Side-chain choices for a nanobody against ribosome-binding factor A

A phenylalanine sits in a loop of ribosome-binding factor A, between a helix and a strand. This protein, from an unclassified Chloroflexota bacterium, is our target, and the binder is a nanobody.

Target sequence: MTFKRADRVNALLQRELGTIISEELADPRIAFSTVTEVKITDDLRSARVHVSVLGDDEQIASTMKALEEATPYLRHELGTRTELRYVPELTFVSDRSAERSARISTLLRQAREREEKS

Starting nanobody: DVQLVESGGGLVQAGGSLRLSCAASGFISRFDRLYWGRQAPGKGREWVSGISLYFGVTAYAKSVKGRFTISRDNAKNTLYLQMNNLKPEDTALYYCARLSPSGNPQYYWGQGTQVTVSS

Backbone model:
Amino acid sequence: MTFKRADRVNALLQRELGTIISEELADPRIAFSTVTEVKITDDLRSARVHVSVLGDDEQIASTMKALEEATPYLRHELGTRTELRYVPELTFVSDRSAERSARISTLLRQAREREEKS
Amino acid sequence: DVQLVESGGGLVQAGGSLRLSCAASGFISRFDRLYWGRQAPGKGREWVSGISLYFGVTAYAKSVKGRFTISRDNAKNTLYLQMNNLKPEDTALYYCARLSPSGNPQYYWGQGTQVTVSS
């Protein structure tokens, strides 16, 4: 029960934050960021937002600062776009996971296999 | 329904230059990010350079900064990578990619074009 609710809220927040950050913010410091995962607490009051940032450490720090500055706007937009009873506090963390790249390798392999058969 | 087709690869001597092209078919949203990546034999995939259409900015991996330039011809829906001062370490299959970041991120990849840099 609790796992399924938290998972649904995590997916909702990832989708909505990904859209707001990509389409509503104008700050160029976020241009190469992507929301990769959201982990909300069991009481649904705090969410850790994982963000993949392309760039060196300075670019990552700049992006993370821009997201922190945008938090009031992001929480406001979440409140208008979702039916959450309480809009959680947001904490942004950088995500350096290489596993996001694994989906890309799989797609390239599938394309090559198609060519070999034709 | 987006297809990406790379071209411009080949064999070049160290210190030389190549210009890669990526022709995109289908609709590209202004929110999409376009990338060049590469994969050398026996190594993992490496992000090389990206361009964000909406924000109008570019970024580069540290290993290629100052040598590679990403650009786009909006009228031709084509992404370019100008590669100067090529090194044997740049030998790889180069592919362009598109990230549609809204909602659940969607990734699209081309088949790649081979770049081989001889010493």
């Amino acid at each position: 029960m609790t796992f399924k609710r938290a998972d649904r809220v995590n997916a909702l927040l990832q989708r909505e934050l990904g859209t707001i950050i990509s389409e509503e913010l104008a700050d160029p410091r976020i241009a190469f960021s992507t929301v990769t995962e959201v982990k909300i607490t069991d009481d649904l009051r705090s969410a850790r937002v994982h963000v993949s940032v392309l760039g060196d450490d300075e670019q990552i720090a700049s992006t993370m600062k821009a997201l922190e500055e945008a938090t009031p706007y992001l929480r406001h937009e979440l409140g208008t776009r979702t039916e959450l009873r309480y809009v959680p506090e947001l904490t942004f963390v950088s995500d350096r996971s290489a596993e996001r790249s694994a989906r890309i390798s799989t797609l390239l392999r599938q394309a090559r296999e198609r060519e070999e058969k034709s | 329904d987006v297809q990406l087709v790379e071209s411009g690869g080949g064999l070049v001597q160290a210190g030389g230059s190549l210009r890669l092209s990526c022709a995109a078919s289908g609709f590209i949203s202004r929110f999409d990010r376009l990338y060049w990546g590469r994969q050398a034999p026996g190594k993992g995939r490496e992000w090389v350079s990206g361009i964000s259409l909406y924000f109008g900015v570019t970024a580069y991996a540290k290993s290629v900064k100052g040598r590679f330039t990403i650009s786009r011809d909006n009228a031709k829906n084509t992404l370019y990578l100008q590669m100067n001062n090529l090194k044997p370490e740049d030998t790889a299959l180069y592919y362009c990619a598109r990230l549609s970041p809204s909602g659940n991120p969607q990734y699209y990849w081309g088949q790649g074009t081979q770049v081989t840099v001889s010493s």

Every structure and every change in binding here comes from computation, not experiment. Numbering is sequential along each chain, without an antibody scheme. The binder's three recognition loops, CDR1 to CDR3, lie across target Phe32 and its surroundings. Each round edits the parent, meaning the best binder so far, and only improvements carry forward.

Problem 1. What follows from p.Ala59Lys + p.Gly103Met, enlarging residues in CDR2 and CDR3?

Solution. A large predicted loss. In the parent, binder Ala59 rests against target Phe32, and the backbone of binder Gly103 hydrogen-bonds to target Thr19. The variant cannot be placed reliably, and neither edit can be blamed alone.

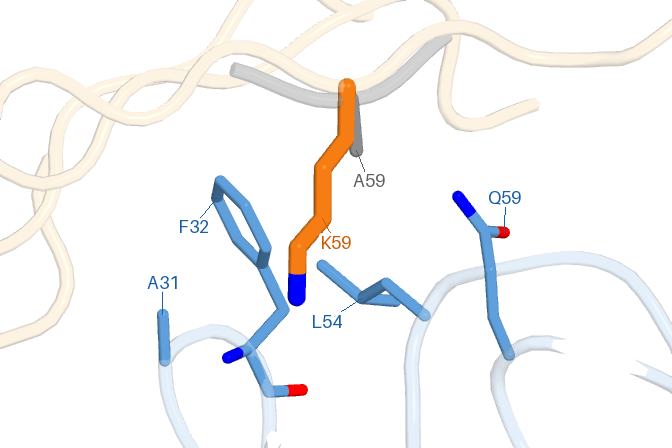
Binder p.Ala59Lys is overlaid on the parent's pose, with the old side chain gray, the new one orange, and target Ala31, Phe32, Leu54 and Gln59 blue. Each close-up shows one of several predicted models, with close polar atoms joined by dashes; the description keeps to bonds found in a majority of the models.

Problem 2. How does p.Pro105Arg fare in CDR3?

Solution. It is predicted to weaken binding. The proline lies against target Thr34, whereas arginine leaves the binding geometry uncertain. Proline restricts the backbone, so it may help hold this loop in shape.

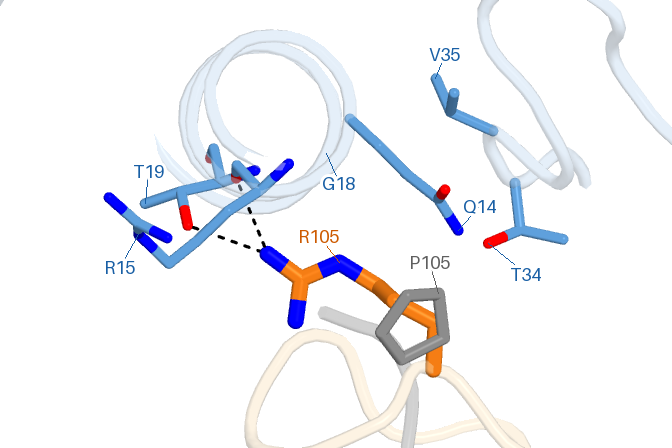
Binder p.Pro105Arg appears with target Arg15, Thr19 and Thr34.

Problem 3. Does p.Gly50Ser, a small addition in CDR2, matter?

Solution. Yes, the predicted effect is negative. Glycine only grazes target Phe32, and the serine variant yields no dependable arrangement, so contacts cannot settle the cause.

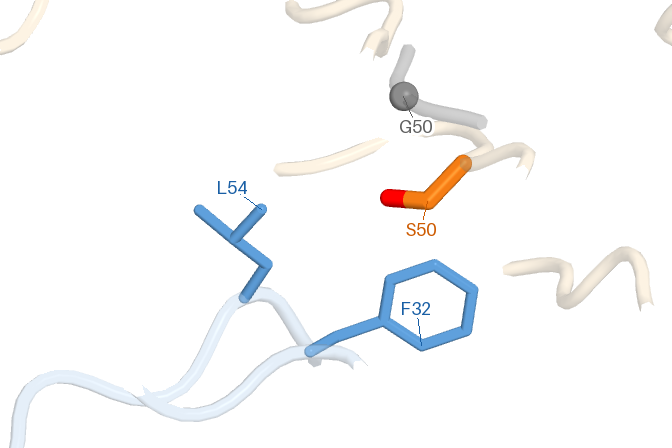
Binder p.Gly50Ser is drawn beside target Phe32 and Leu54.

Problem 4. What happens when p.Arg33Ala shortens a CDR1 side chain?

Solution. The edit is predicted to be severely damaging. Arginine hydrogen-bonds to the target backbone at Ala31 and Ser33. Alanine's methyl group cannot do this, and the variant has no trustworthy placement, suggesting that an anchor is gone.

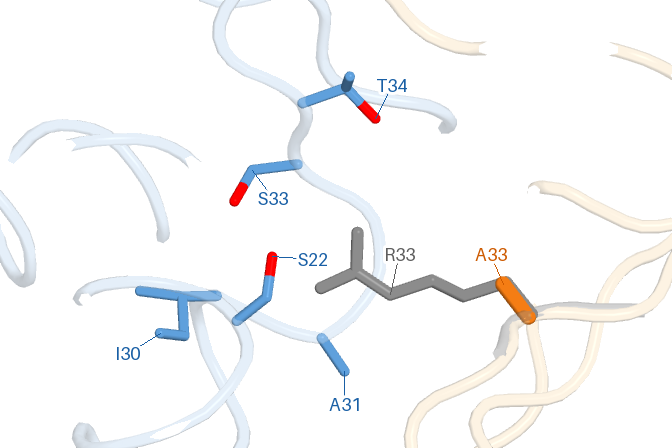
Binder p.Arg33Ala is overlaid on the parent's pose near target Ala31, Ser33 and Thr34.

Problem 5. What does an aromatic ring do in CDR2, through p.Ile51Tyr?

Solution. It is predicted to be neutral. Both residues merely brush target Phe32, so the ring adds no real contact.

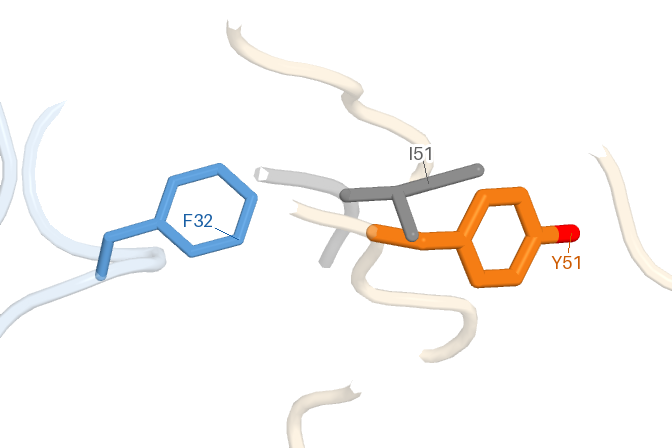
Binder p.Ile51Tyr appears with target Phe32.

Problem 6. And a larger ring further along CDR2, p.Tyr54Trp?

Solution. Predicted binding is about unchanged. Tyrosine skims target Ser22, Glu23 and Leu25, and tryptophan skims Ser22 and Glu23. Neither engages this helix end closely.

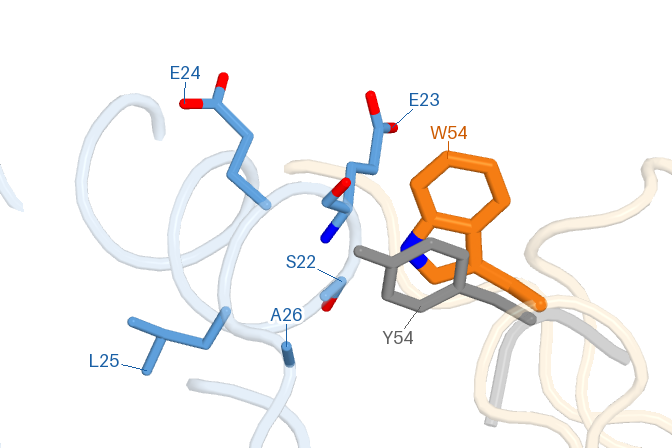
Binder p.Tyr54Trp is shown with target Ser22 through Ala26.

Problem 7. What about a positive charge there, p.Tyr54Arg?

Solution. A large predicted gain makes this the new parent. Where tyrosine hardly reached, arginine hydrogen-bonds to the backbone of target Ser22, Glu23 and Leu25 and lies against Glu23, although binder Phe55 loses contact with target Leu25. A helix ends in exposed carbonyl oxygens, which probably suit arginine's charge and hydrogen-bond donors.

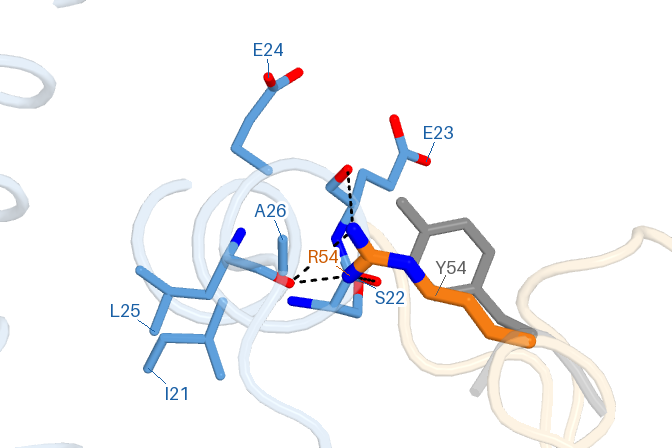
Binder p.Tyr54Arg is shown with target Ile21 through Ala26.

Problem 8. How does CDR3 respond to p.Asn104Trp?

Solution. The edit is predicted to be deleterious. Asparagine only grazes target Arg15, while tryptophan presses against target Ala11, Arg15, Leu108 and Arg112. However, the binder shifts, losing the hydrogen bonds from its Ser102 to target Ser22 and its Gly103 to target Thr19. The added packing apparently fails to repay that cost.

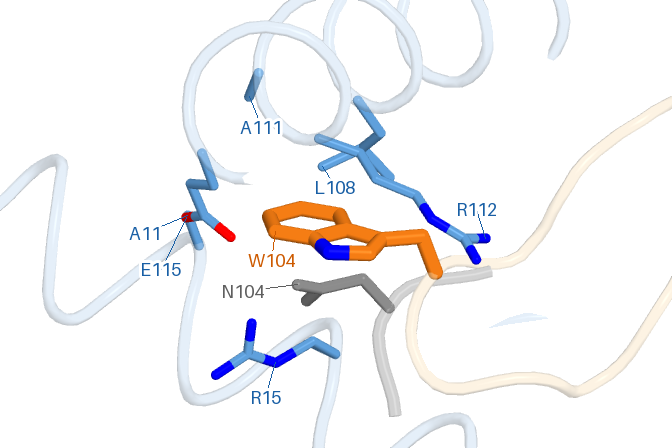
Binder p.Asn104Trp appears among target Ala11, Arg15, Leu108 and Arg112.

Problem 9. What does the same side chain do in CDR2, as p.Thr58Trp?

Solution. It is predicted to be tolerated, without benefit. Like threonine, tryptophan stays at the fringe of target Phe32.

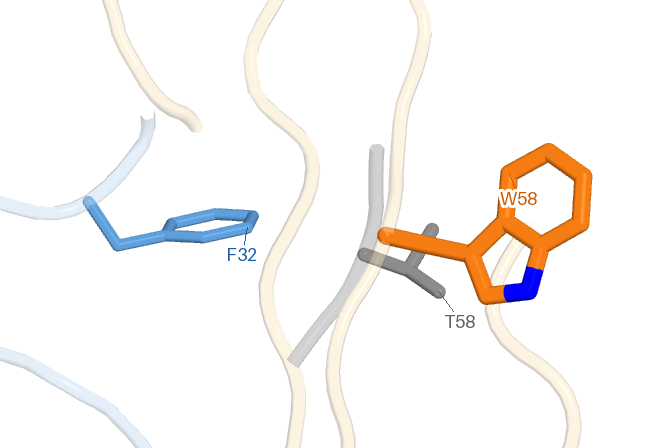
Binder p.Thr58Trp is drawn with target Phe32.

Problem 10. What comes of p.Gly103Trp in CDR3?

Solution. A predicted loss. Tryptophan meets target Arg15 but gives up glycine's backbone hydrogen bond to target Thr19. Binder Ser102 also loses its bonds to target Ser22 and Glu23, even as binder Arg54 gains contact with target Glu24. Bulk here seems to disturb the loop's fit along the helix.

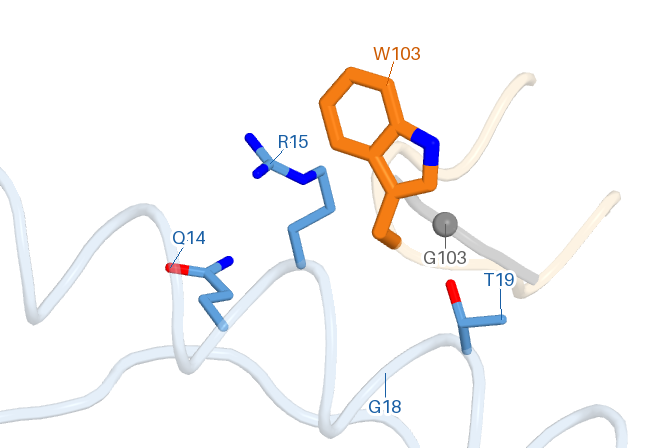
Binder p.Gly103Trp appears with target Gln14, Arg15, Gly18 and Thr19.

Problem 11. Suppose CDR2 trades a methyl group for a phenol, p.Ala59Tyr. What then?

Solution. This is predicted to strengthen binding, and it carries forward. Alanine reaches only target Phe32, whereas tyrosine also covers target Leu54 and Gly55. Binder Tyr35 now meets target Phe32, and binder Val57 meets target Ala31. The ring plausibly completes a hydrophobic enclosure around the phenylalanine.

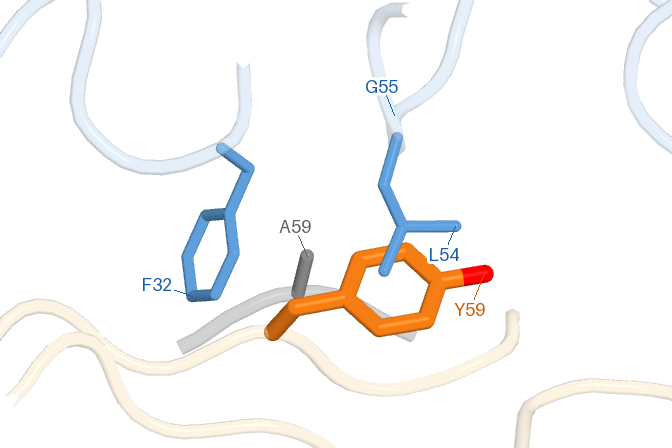
Binder p.Ala59Tyr is shown with target Phe32, Leu54 and Gly55.

Problem 12. How do two aliphatic replacements in CDR2, p.Ser52Val + p.Tyr59Leu, compare?

Solution. Their predicted effect is negative. Valine keeps serine's contacts with target Ala31 and Phe32, while leucine retains target Phe32 and Leu54 but misses Gly55. Despite some new packing elsewhere, binder Arg33 loses contact with target Phe32 and its hydrogen bond to target Thr34. Either edit could be responsible.

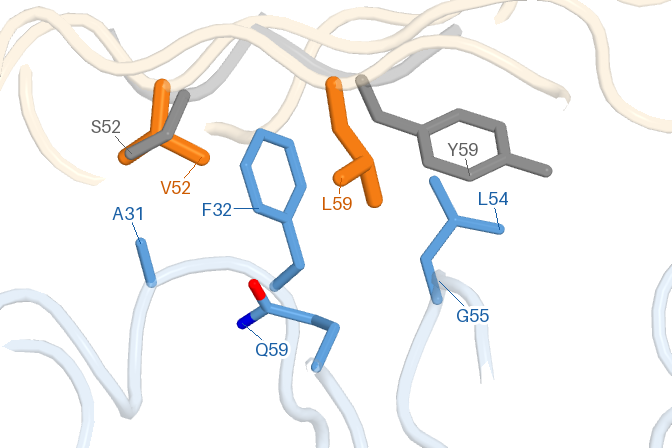
Binder p.Ser52Val + p.Tyr59Leu appears with target Ala31, Phe32, Leu54 and Gly55.

Problem 13. What if p.Ser102Met replaces a short polar side chain in CDR3?

Solution. Binding is predicted to weaken greatly. Serine hydrogen-bonds to target Ser22 and Glu23, but methionine finds no lasting contact. The binder moves, and although its Phe55 gains packing, its Arg54 loses the backbone bond to target Ser22. The small hydroxyl probably helps position the binder on the helix.

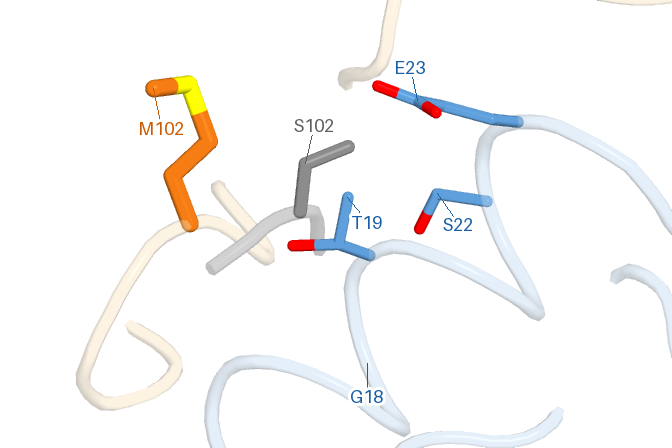
Binder p.Ser102Met is drawn with target Gly18, Thr19, Ser22 and Glu23.

Problem 14. What do amides in CDR1 and CDR2, p.Arg33Gln + p.Ser52Asn, bring?

Solution. The pair is predicted to be beneficial, and both edits enter the parent. Glutamine preserves arginine's backbone bonds to target Ala31 and Ser33 and its contact with Phe32, dropping the bond to Thr34. Asparagine keeps serine's packing and adds a hydrogen bond to the backbone of target Ala31. That bond may help, but the credit belongs to the pair.

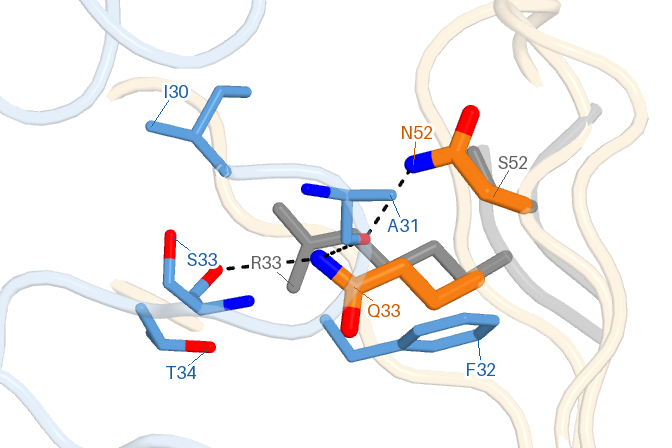
Binder p.Arg33Gln + p.Ser52Asn is shown with target Ile30 through Thr34.

Problem 15. How does p.Gly50Ser behave in this parent?

Solution. Again there is a predicted loss. Serine sits more firmly against target Phe32 than glycine does, but binder Tyr35 loses that ring, and binder Arg54 loses its hold on target Glu23. Crowding around the phenylalanine would fit both rounds with this edit.

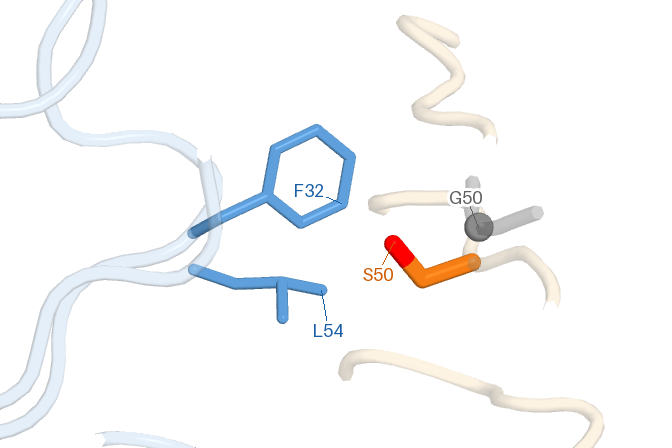
Binder p.Gly50Ser appears with target Phe32 and Leu54.

Problem 16. What results from p.Tyr107Thr, late in CDR3?

Solution. It is predicted to be deleterious. Tyrosine lightly touches target Thr34, and threonine just as lightly touches target Leu107, Ala111 and Arg114. Binder Trp47 gains packing against target Ile104, while binder Arg54 loses it against target Glu23. These contacts do not clearly explain the result.

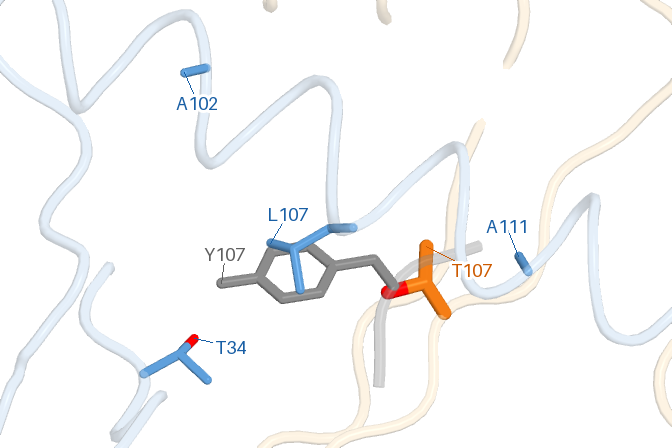
Binder p.Tyr107Thr is drawn with target Thr34, Ala102, Leu107 and Ala111.

Problem 17. Do two valines in CDR2, p.Ile51Val + p.Thr58Val, change anything?

Solution. Together they are predicted to be neutral. Both positions remain marginal to target Phe32, as they did with aromatic replacements.

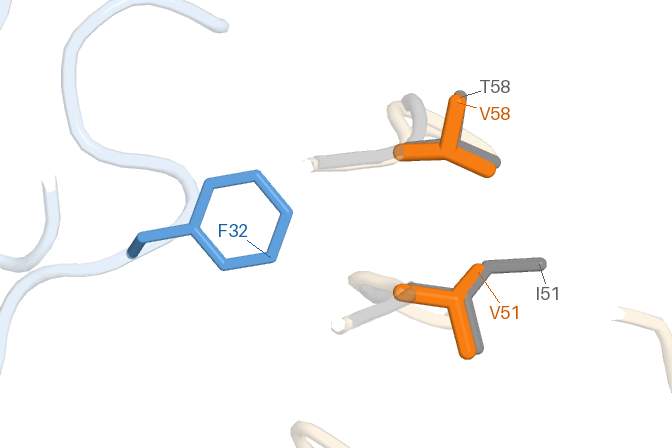
Binder p.Ile51Val + p.Thr58Val appears with target Phe32.

Problem 18. What about phenylalanines in CDR2 and CDR3, p.Tyr59Phe + p.Leu99Phe?

Solution. The predicted effect is negative. Binder Phe59 keeps this parent's contacts with target Phe32 and Leu54 and adds Gly55, while binder Phe99 meets target Thr34 as leucine does. The contacts offer no explanation, and the missing hydroxyl cannot be separated from the added bulk.

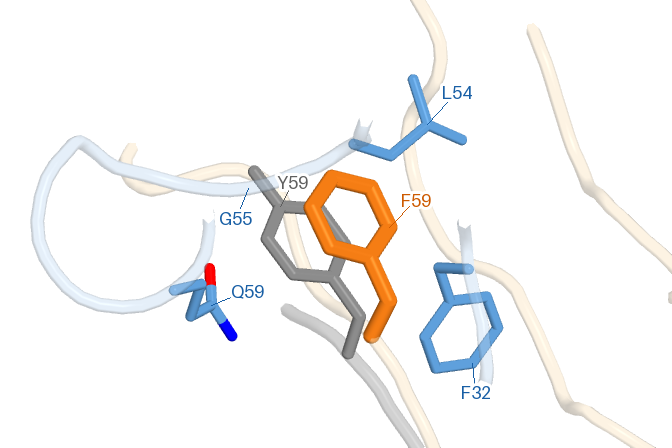
Binder p.Tyr59Phe is shown with target Phe32, Leu54, Gly55 and Gln59.

Problem 19. How does p.Phe31His + p.Ser102Gln fare across CDR1 and CDR3?

Solution. It is predicted to weaken binding. Histidine keeps phenylalanine's contact with target Glu23 and adds a bond to the backbone of target Ser22. Glutamine retains serine's bond to target Glu23 but not to Ser22, and binder Arg54 stops packing against target Glu23. Glutamine may be too long here, though neither edit is tested alone.

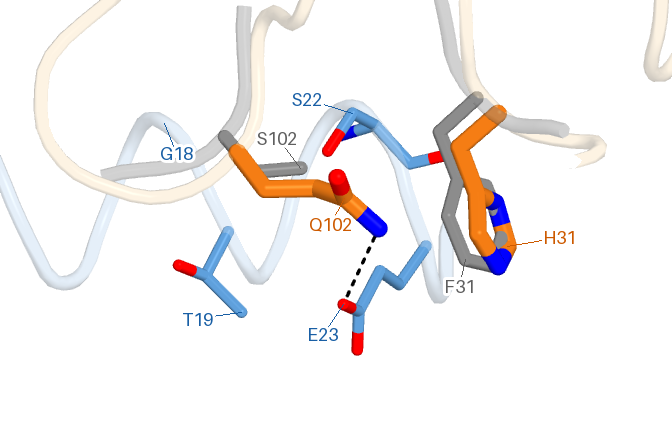
Binder p.Phe31His + p.Ser102Gln appears with target Gly18, Thr19, Ser22 and Glu23.

The best design overall comes from round 14. It carries p.Arg33Gln + p.Ser52Asn + p.Tyr54Arg + p.Ala59Tyr, with a confidently modelled interface and a large predicted gain over the start.

Final nanobody: DVQLVESGGGLVQAGGSLRLSCAASGFISRFDQLYWGRQAPGKGREWVSGINLRFGVTYYAKSVKGRFTISRDNAKNTLYLQMNNLKPEDTALYYCARLSPSGNPQYYWGQGTQVTVSS

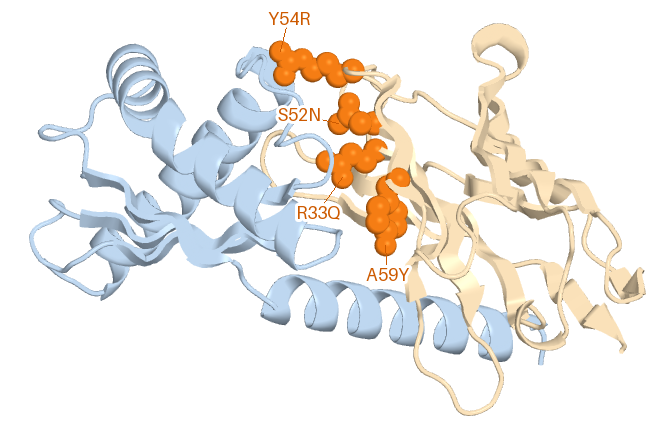
The whole final complex shows the target in pale blue and the binder in pale orange, with side chains that differ from the start as orange spheres.

What, then, does this target want? The predictions favor hydrogen-bond donors facing its exposed backbone. Binder Arg54 at the helix end is the clearest case, outperforming both aromatic residues there. Binder Gln33 and Asn52 are favored as a pair beside target Ala31 and Ser33, and position 33 appears to need a side chain able to reach and bond to that backbone.

Around target Phe32 and Leu54, they favor an aromatic wall of binder Tyr35, Trp47 and Tyr59, with Gly50 apparently leaving room and Phe55 covering the adjacent target loop. In CDR3 they favor retaining small Ser102 and Gly103 along the target helix, together with Asn104, Pro105 and Tyr107, while binder positions 51 and 58 tolerate every replacement tried. Above all, the predictions argue against added bulk at binder positions 102 to 104, where even fresh packing comes at the expense of existing hydrogen bonds.